# Shaping a minibinder for a RovC-like DNA-binding domain

A phenylalanine, its aromatic ring set on one of the target's helices, marks the site studied here. The target is a bacterial protein containing a T6SS transcription factor RovC-like DNA-binding domain, and its partner is an 80-residue minibinder.

Target sequence: MVRRPRPSPDPNIIACAPDVPELTDYDYTLFICYVRLLDAEKEGADWREVAKIVLKADPDRDFVYAKRCYDTHLARAHWMTKHGYRHLLREADDEW

Starting binder: PKINKDMTVEQIFKVVVEDNKDDFKKKKLSPKEIAKELRKELSKAAKENGIDEKSLGFSPEDLYEALEILGHGVYQELNQ

The two are predicted to dock like this:
């Protein structure tokens, strides 16, 4: 059995988050970042600061890249809260 | 809440959430606070029903991150 990657406090972040209906290895490494994005959104944080700090995507250096990185990763984080967690619970059942 | 070893982890989670959701709303808990309470209530329910907590199927680290994501999900449902 291939073990899933561990969450990382400092993951390798790609320009666009996954847009598939299944959990990917990338998603497992990004759990901490997804939670940070959700917390920052709830607190009303400026997306520019969030992209720079959480995603290492500085909008002052490359606005288009930072905006897309932020938008896609935040959308993925919301997918995780609505759909992705059920995949996590089913995988736990399989390991029992 | 009433759980047993024949239930899936998803079923156990759902029962524990239903048992506690009114309380979470009354206390106006944040997503992080909901995750902490869910961790405690899951452990308590397993103990009360003679279920080994390790048999719930996550490594401790995976369960922690999964519970924080789930806390955001529960928060969103309660505040729709």
């Amino acid at each position: 059995m291939v073990r899933r990657p561990r969450p990382s406090p400092d993951p390798n972040i790609i320009a666009c988050a996954p847009d598939v209906p299944e959990l990917t290895d990338y998603d497992y490494t990004l759990f901490i970042c997804y939670v940070r994005l959700l917390d920052a959104e709830k607190e009303g944080a400026d997306w520019r600061e969030v992209a720079k700090i959480v995603l290492k995507a500085d909008p002052d250096r490359d606005f288009v890249y930072a905006k897309r990185c932020y938008d896609t990763h935040l959308a993925r984080a919301h997918w995780m809260t609505k759909h992705g967690y059920r995949h996590l619970l089913r995988e736990a059942d399989d390991e029992w | 809440p009433k759980i047993n070893k024949d239930m899936t982890v998803e079923q156990i989670f759902k029962v524990v959430v239903e048992d506690n959701k009114d309380d979470f709303k009354k206390k106006k808990l944040s997503p992080k606070e909901i995750a902490k309470e869910l961790r405690k209530e899951l452990s308590k329910a397993a103990k009360e029903n003679g279920i080994d907590e390790k048999s719930l199927g996550f490594s401790p680290e995976d369960l922690y991150e999964a519970l924080e994501i789930l806390g955001h999900g529960v928060y969103q449902e309660l505040n729709q």

Every structure and binding outcome described here comes from computation rather than measurement. Each round edits the template, meaning the best design so far, and is judged against it.

## Round 1: S55A and I69T

Are S55A and I69T predicted to help or hurt binding?

They hurt, and the template stands. The binder's loop residue Ser55 has no lasting contact, while its Ile69, on helix 3, rests against target Phe31, Met80 and Thr81. The variant cannot be placed reliably, perhaps because threonine is too small and polar for this largely nonpolar patch, though the edits are not separated.

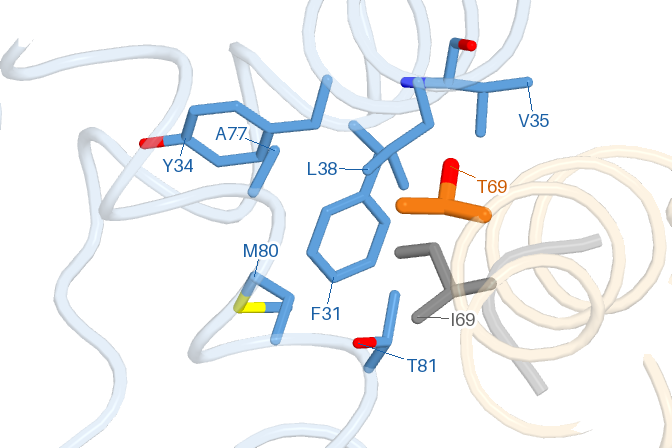
I69T laid onto the template's pose, with the old side chain gray, the new one orange and target residues, including Phe31, Met80 and Thr81, blue. In every panel, a dashed line is a polar contact in that particular model; the description keeps to bonds found in a majority of the models.

## Round 2: F13E, S59E and H72N

Could F13E, S59E and H72N weaken the interaction?

Yes, they are predicted to weaken it, leaving no dependable pose. In the template, binder Phe13 touches target Leu89, and binder His72 lies against target Leu38 and hydrogen-bonds to Asp39. Binder Ser59 has no regular partner. Either a charge beside leucine or the shorter reach of asparagine could be costly.

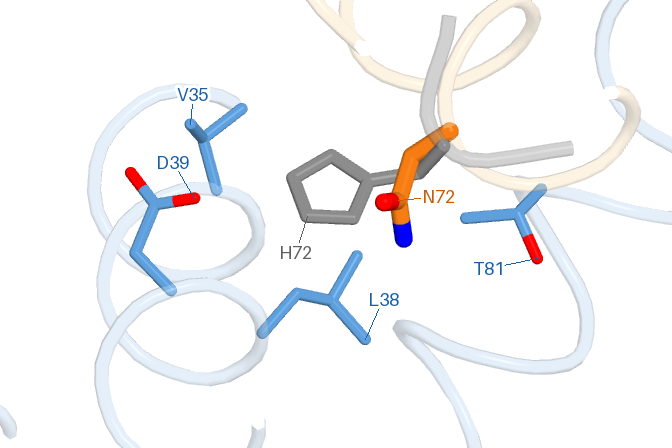
H72N beside target Val35, Leu38, Asp39 and Thr81.

## Round 3: S55V and H72L

Is the variant with S55V and H72L predicted to improve on the template?

No, it is a step backward, and its placement is uncertain. Leucine could suit target Leu38 but cannot replace the hydrogen bond from binder His72 to target Asp39. That is a plausible cause, although S55V comes with it.

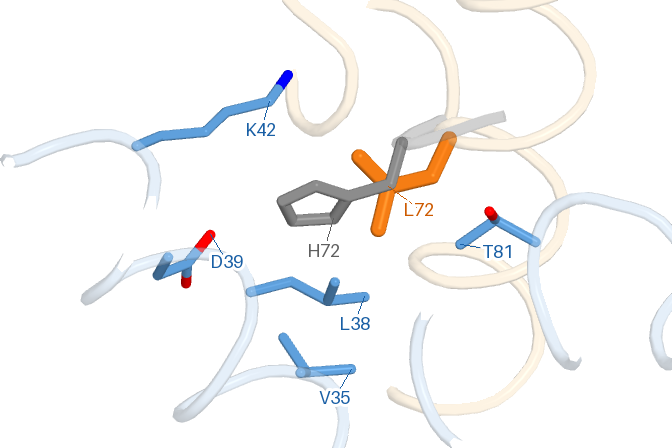
H72L near target Leu38, Asp39 and Lys42.

## Round 4: E61Q and Y75L

Would E61Q and Y75L make a stronger or weaker binder?

Weaker, by prediction, with no clear binding arrangement. On the template's helix 3, Glu61 forms a salt bridge with target Arg6, and Tyr75 leans on target Lys42. Glutamine removes the charge and leucine the broad ring, and either loss might matter.

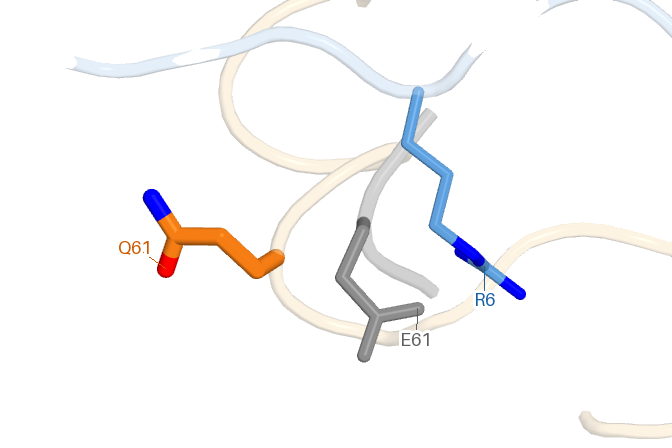
E61Q beside target Arg6.

## Round 5: I69V

Does I69V help or hurt modelled binding?

It hurts. Valine keeps the nonpolar, branched character of binder Ile69 and is only one carbon smaller, yet the binder no longer finds a convincing position. This suggests that the patch formed by target Phe31, Met80 and Thr81 needs enough bulk to fill it.

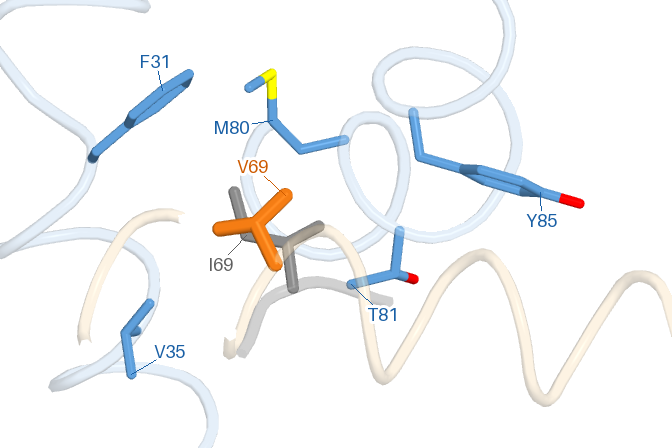
I69V among target Phe31, Met80 and Thr81.

## Round 6: L70F and H72V

Could L70F and H72V loosen the binder's hold?

Yes, weaker binding is expected, and the pose becomes doubtful. Binder Leu70 sits against target Tyr85, where phenylalanine may be too bulky. Valine at binder position 72 also gives up the hydrogen bond to target Asp39, so the cause stays open.

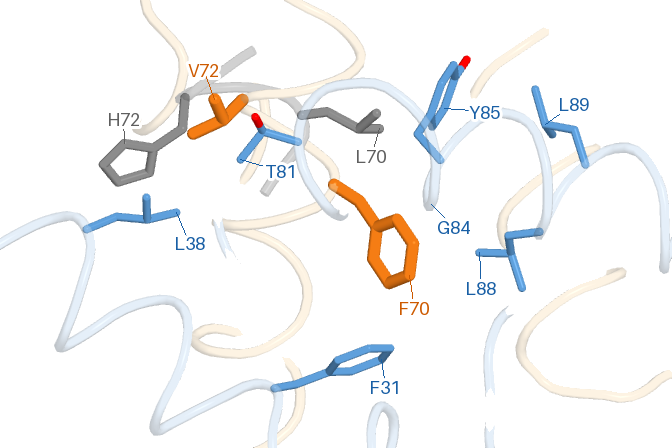
H72V and L70F with target Leu38, Thr81, Tyr85 and Leu88.

## Round 7: L56V, D62Y and H72L

Are L56V, D62Y and H72L predicted to be an improvement?

No, they are a setback, with no trustworthy pose. In the template, binder Leu56 only grazes target Ala92, and binder Asp62 brushes target Arg4 and Pro7. His72 is the best-connected binder residue changed, which makes its loss a reasonable but unproven explanation.

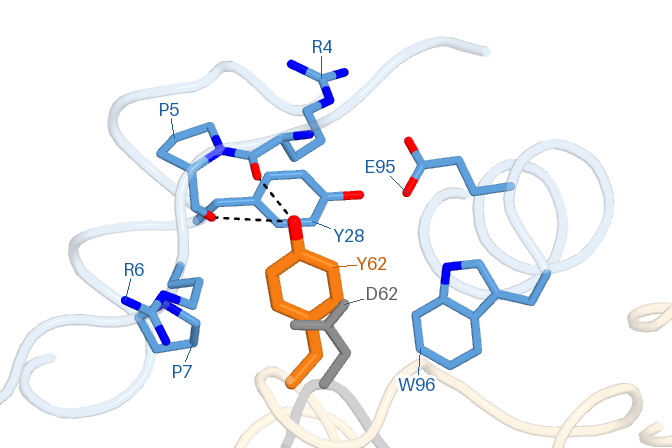
D62Y near target Arg4, Pro7 and Tyr28.

## Round 8: S55D and H72N

With S55D and H72N, is the binder stronger or weaker?

It is computed to be weaker, and its position is unresolved. Aspartate adds charge at a binder loop position that lacks a steady partner. Asparagine can form hydrogen bonds, but may lack the reach and flat surface that binder His72 offers target Leu38 and Asp39. The starting design remains the template.

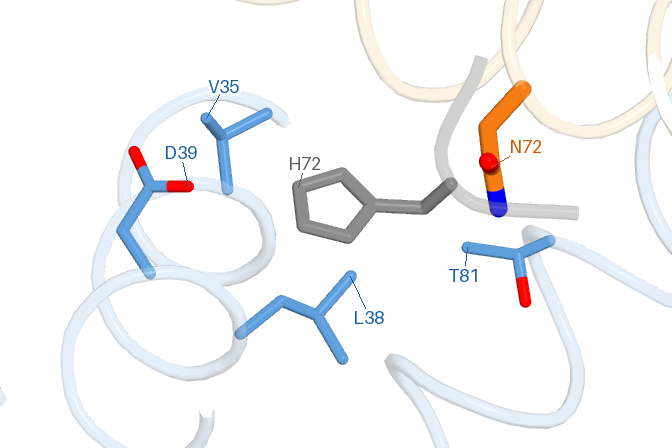
H72N with target Val35, Leu38, Asp39 and Thr81.

## Round 9: I69F

Is I69F expected to help or hurt binding?

It helps greatly, and this variant becomes the template. Binder Phe69 keeps the contacts with target Phe31, Met80 and Thr81 and also reaches Tyr34, Val35 and Leu38. The ring appears to fill a hollow that isoleucine only partly occupies, which fits the poorer results with valine and threonine.

Elsewhere, binder Gly57 gains a backbone-to-backbone hydrogen bond with target Asp93, while binder Phe58 and Glu61 lose their respective links to target Leu89 and Arg6.

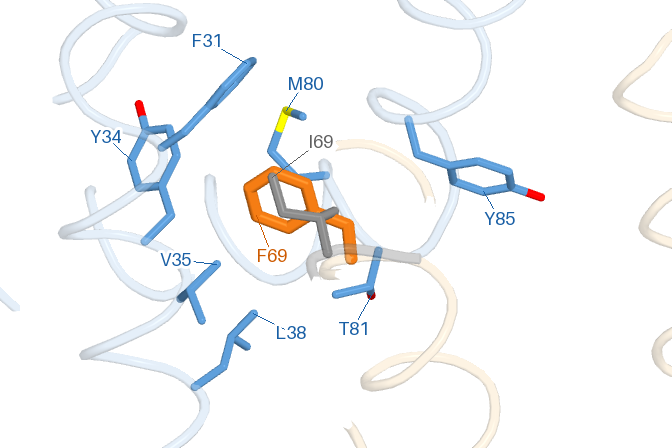
I69F among target Phe31, Tyr34, Val35, Leu38, Met80 and Thr81.

## Round 10: S59D, A66V and L70I

Might S59D, A66V and L70I weaken the interaction?

Yes, the predicted loss is large, and the edits are dropped. In the template, binder Ala66 nestles against target Leu88 and Leu89, binder Leu70 meets target Tyr85, and binder Ser59 skims target Ala92. The variant has no reliable pose. Valine and isoleucine branch close to the backbone and may crowd this face or strain helix 3, though the new aspartate could also contribute.

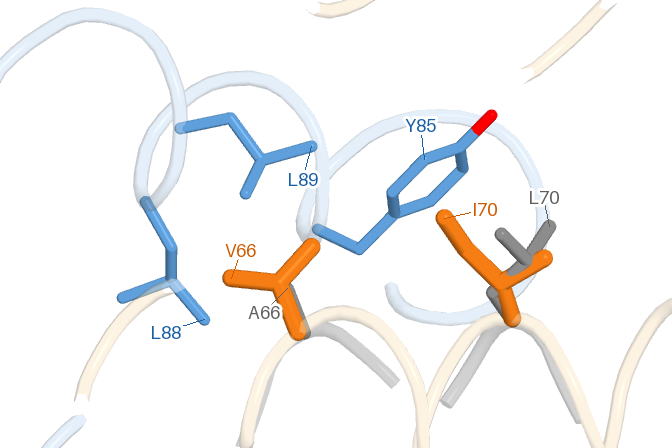
A66V and L70I laid onto the template's pose, beside target Tyr85, Leu88 and Leu89.

## Round 11: D62M, E65L and Q76D

Are D62M, E65L and Q76D predicted to improve on the template?

Yes, and all three are carried forward. Binder Asp62 only brushes target Leu88 and Ala92, whereas Met62 settles against Pro7, Tyr28, Phe31 and Leu88. Binder Leu65 keeps the glutamate's contacts with target Pro7 and Phe31 and adds Ile32. Binder position 76 trades a hydrogen bond to target His78 for a salt bridge with Lys42.

Replacing acids on a nonpolar surface probably helps, but no edit is isolated. The pose also shifts: binder Met7, Thr8 and Val9 gain contacts with target Trp96, Asp93 and Ala92 respectively, while binder Gly57 loses its hydrogen bond and Ala66 its leucine contacts.

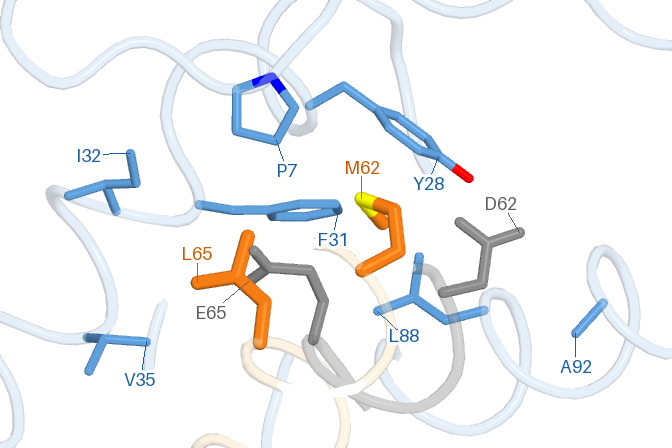
E65L and D62M with target Pro7, Tyr28, Phe31, Ile32 and Leu88.

## Round 12: K14D and E68R

Would K14D and E68R give a stronger or weaker binder?

Stronger, as modelled, and both join the template. Binder Glu68 holds a negative charge near target Asp39. Arg68 turns that likely repulsion into a salt bridge and still touches target Val35, although binder Lys32 loses its own bridge to Asp39. On helix 1, the unengaged Lys14 becomes an aspartate paired with target Arg86. Either charge reversal, or both, may account for the gain.

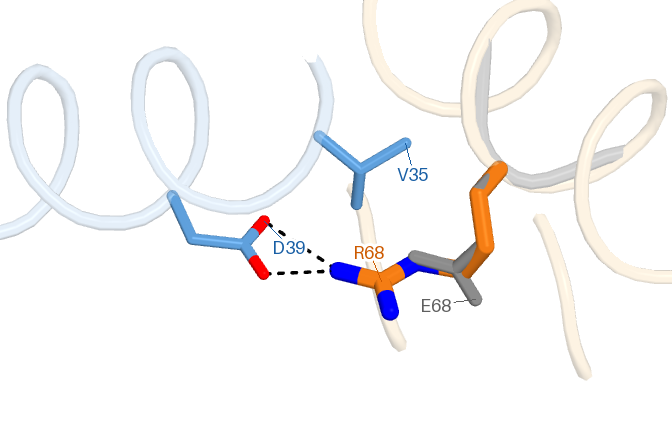
E68R beside target Val35 and Asp39.

## Round 13: F13V, E18N and M62K

Do F13V, E18N and M62K help or hurt predicted binding?

Neither, so the template stays. Binder Val13 still reaches target Leu89, and position 18 remains out of contact. Binder Lys62 gives up target Pro7, Tyr28 and Phe31 but keeps Leu88, touches Trp96 and hydrogen-bonds to the Glu91 backbone. These gains may offset the losses.

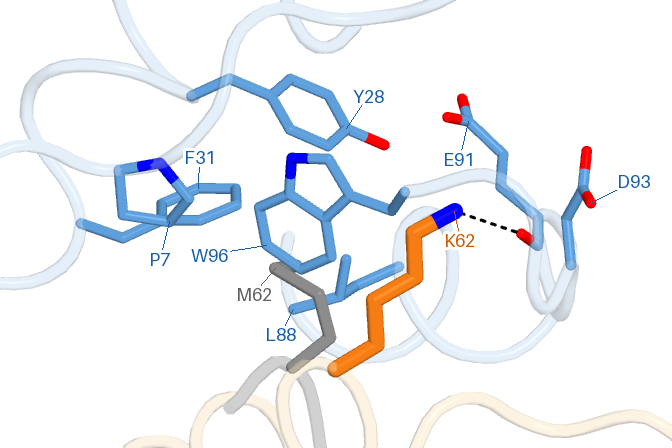
M62K with target Phe31, Leu88, Glu91 and Trp96.

## Round 14: Y75W

Could Y75W weaken the interaction?

That is unlikely: predicted binding stays similar, and the template keeps Tyr75. Either ring lies against target Lys42, so the larger one seems to add little. Binder Asp76 gains a salt bridge with target Lys82, while binder His72 loses touch with target Lys42.

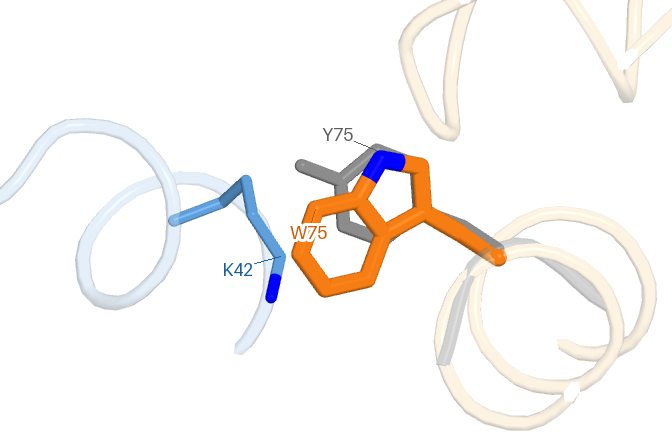
Y75W beside target Lys42.

## Round 15: K5F and P31W

Is the variant with K5F and P31W expected to be an improvement?

No, it is roughly equal and is not kept. Binder position 5 touches target Trp96 as either residue. On helix 2, binder Trp31 retains the proline's contact with target Lys42, adds Glu43 and hydrogen-bonds to Asp39. The contacts do not explain why these additions bring no gain.

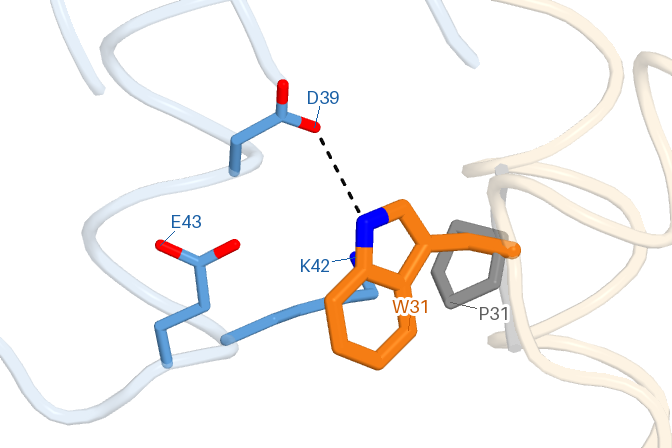
P31W near target Asp39, Lys42 and Glu43.

## Round 16: L65F

Does L65F make the binder stronger or weaker?

Neither; computed binding is comparable, and Leu65 stays. Binder Phe65 adds target Val35 to the existing contacts with Pro7, Phe31 and Ile32, while target Leu88 exchanges binder Met62 for Ala66. Leucine probably covers this surface well enough already.

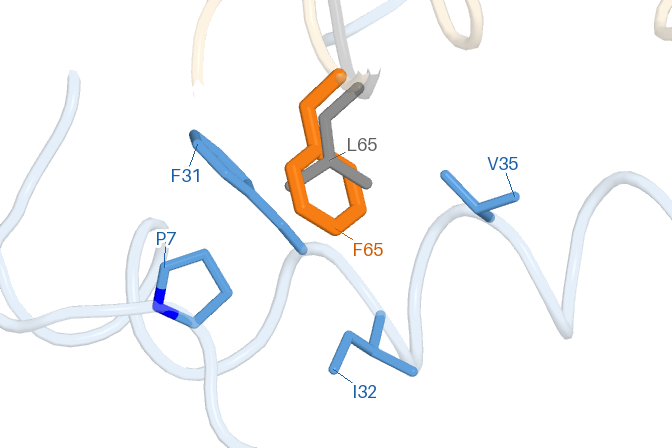
L65F with target Pro7, Phe31, Ile32 and Val35.

## Round 17: S55W and L65I

Are S55W and L65I predicted to help or hurt?

Neither, and the template is unchanged. Binder Ser55 by now touches target Trp96, but tryptophan in its place finds no stable partner. Binder Ile65 holds target Pro7 and Phe31 and loses Ile32. Binder Lys5, Met7 and Val9 also let go of target Trp96, suggesting that those contacts count for little.

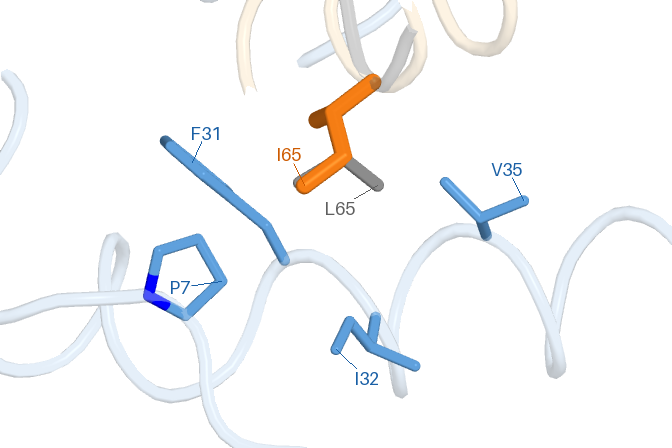
L65I with target Pro7, Phe31, Ile32 and Val35.

## Round 18: V9I and H72N

Could V9I and H72N weaken binding?

Yes, they are predicted to, and neither is kept. Binder Ile9 retains the valine's contacts with target Leu89, Ala92 and Asp93 but loses Trp96, and nearby binder Lys5, Met7 and Thr8 lose contacts too. Binder Asn72 still meets target Leu38 and Thr81, but lacks the histidine's contact with Lys42 and its hydrogen bond to Asp39. That missing bond is a plausible cause, given the other variants at position 72.

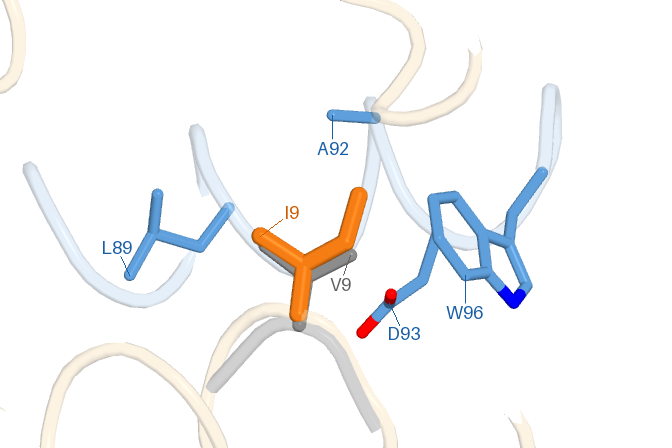
V9I near target Leu89, Ala92, Asp93 and Trp96.

## Round 19: V9I, F58I and E61D

Are V9I, F58I and E61D predicted to improve on the template?

No, the result is about equal, and the template stands. Binder Ile9 loses target Ala92 and Trp96, binder Ile58 keeps Ala92 but leaves Leu88 and Leu89, and binder Asp61 no longer reaches target Arg6 or Pro7. New contacts from binder Glu10 to target Arg90 and binder Ala66 to target Leu88 may compensate. Tolerance of V9I here points toward H72N as the costly edit in round 18.

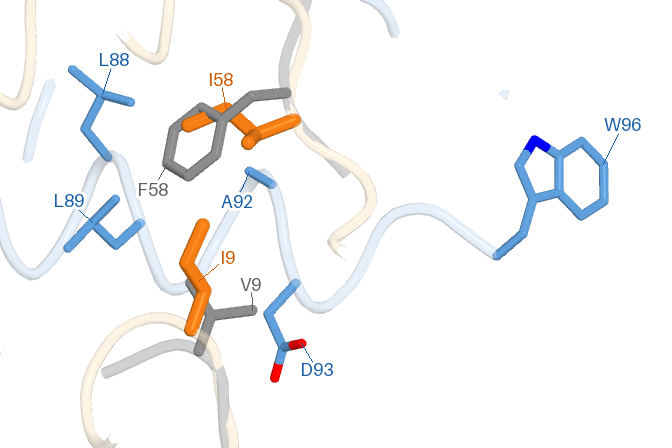
V9I and F58I with target Leu88, Leu89, Ala92, Asp93 and Trp96.

## The design with K14D, D62M, E65L, E68R, I69F and Q76D

The best design overall is the one from round 12. It is predicted to bind far better than the start, and its interface is modelled with confidence.

Final binder: PKINKDMTVEQIFDVVVEDNKDDFKKKKLSPKEIAKELRKELSKAAKENGIDEKSLGFSPEMLYLALRFLGHGVYDELNQ

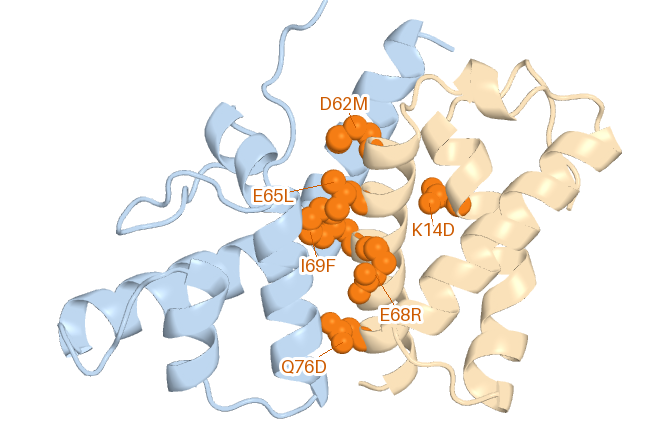
The whole final complex, with the target pale blue, the binder pale orange and side chains that differ from the start as orange spheres.

## What does this target want from a binder?

The predictions favor a nonpolar center on binder helix 3, above all a large aromatic side chain at position 69, facing target Phe31, Tyr34, Val35, Leu38, Met80 and Thr81. Beside it, binder Met62 and Leu65 cover target Pro7 and Phe31. These positions seem more forgiving, since variants with lysine at 62, or phenylalanine or isoleucine at 65, fare about as well.

Around that center, the predictions favor matched polar partners: binder His72 and Arg68 for target Asp39, binder Asp76 for target Lys42, and binder Asp14 for target Arg86. Nonpolar side chains at binder positions 9, 13 and 58 cover target Leu89 and its neighbors, with some freedom in size.

They argue against smaller side chains at binder position 69 and, less directly, against acids facing the nonpolar patch or target Asp39. Binder His72, Ala66 and Leu70 are best retained, since every variant replacing them fares worse, though always alongside other edits. Extra aromatic bulk at the rim, at binder positions 5, 31, 55 or 75, brings no predicted benefit.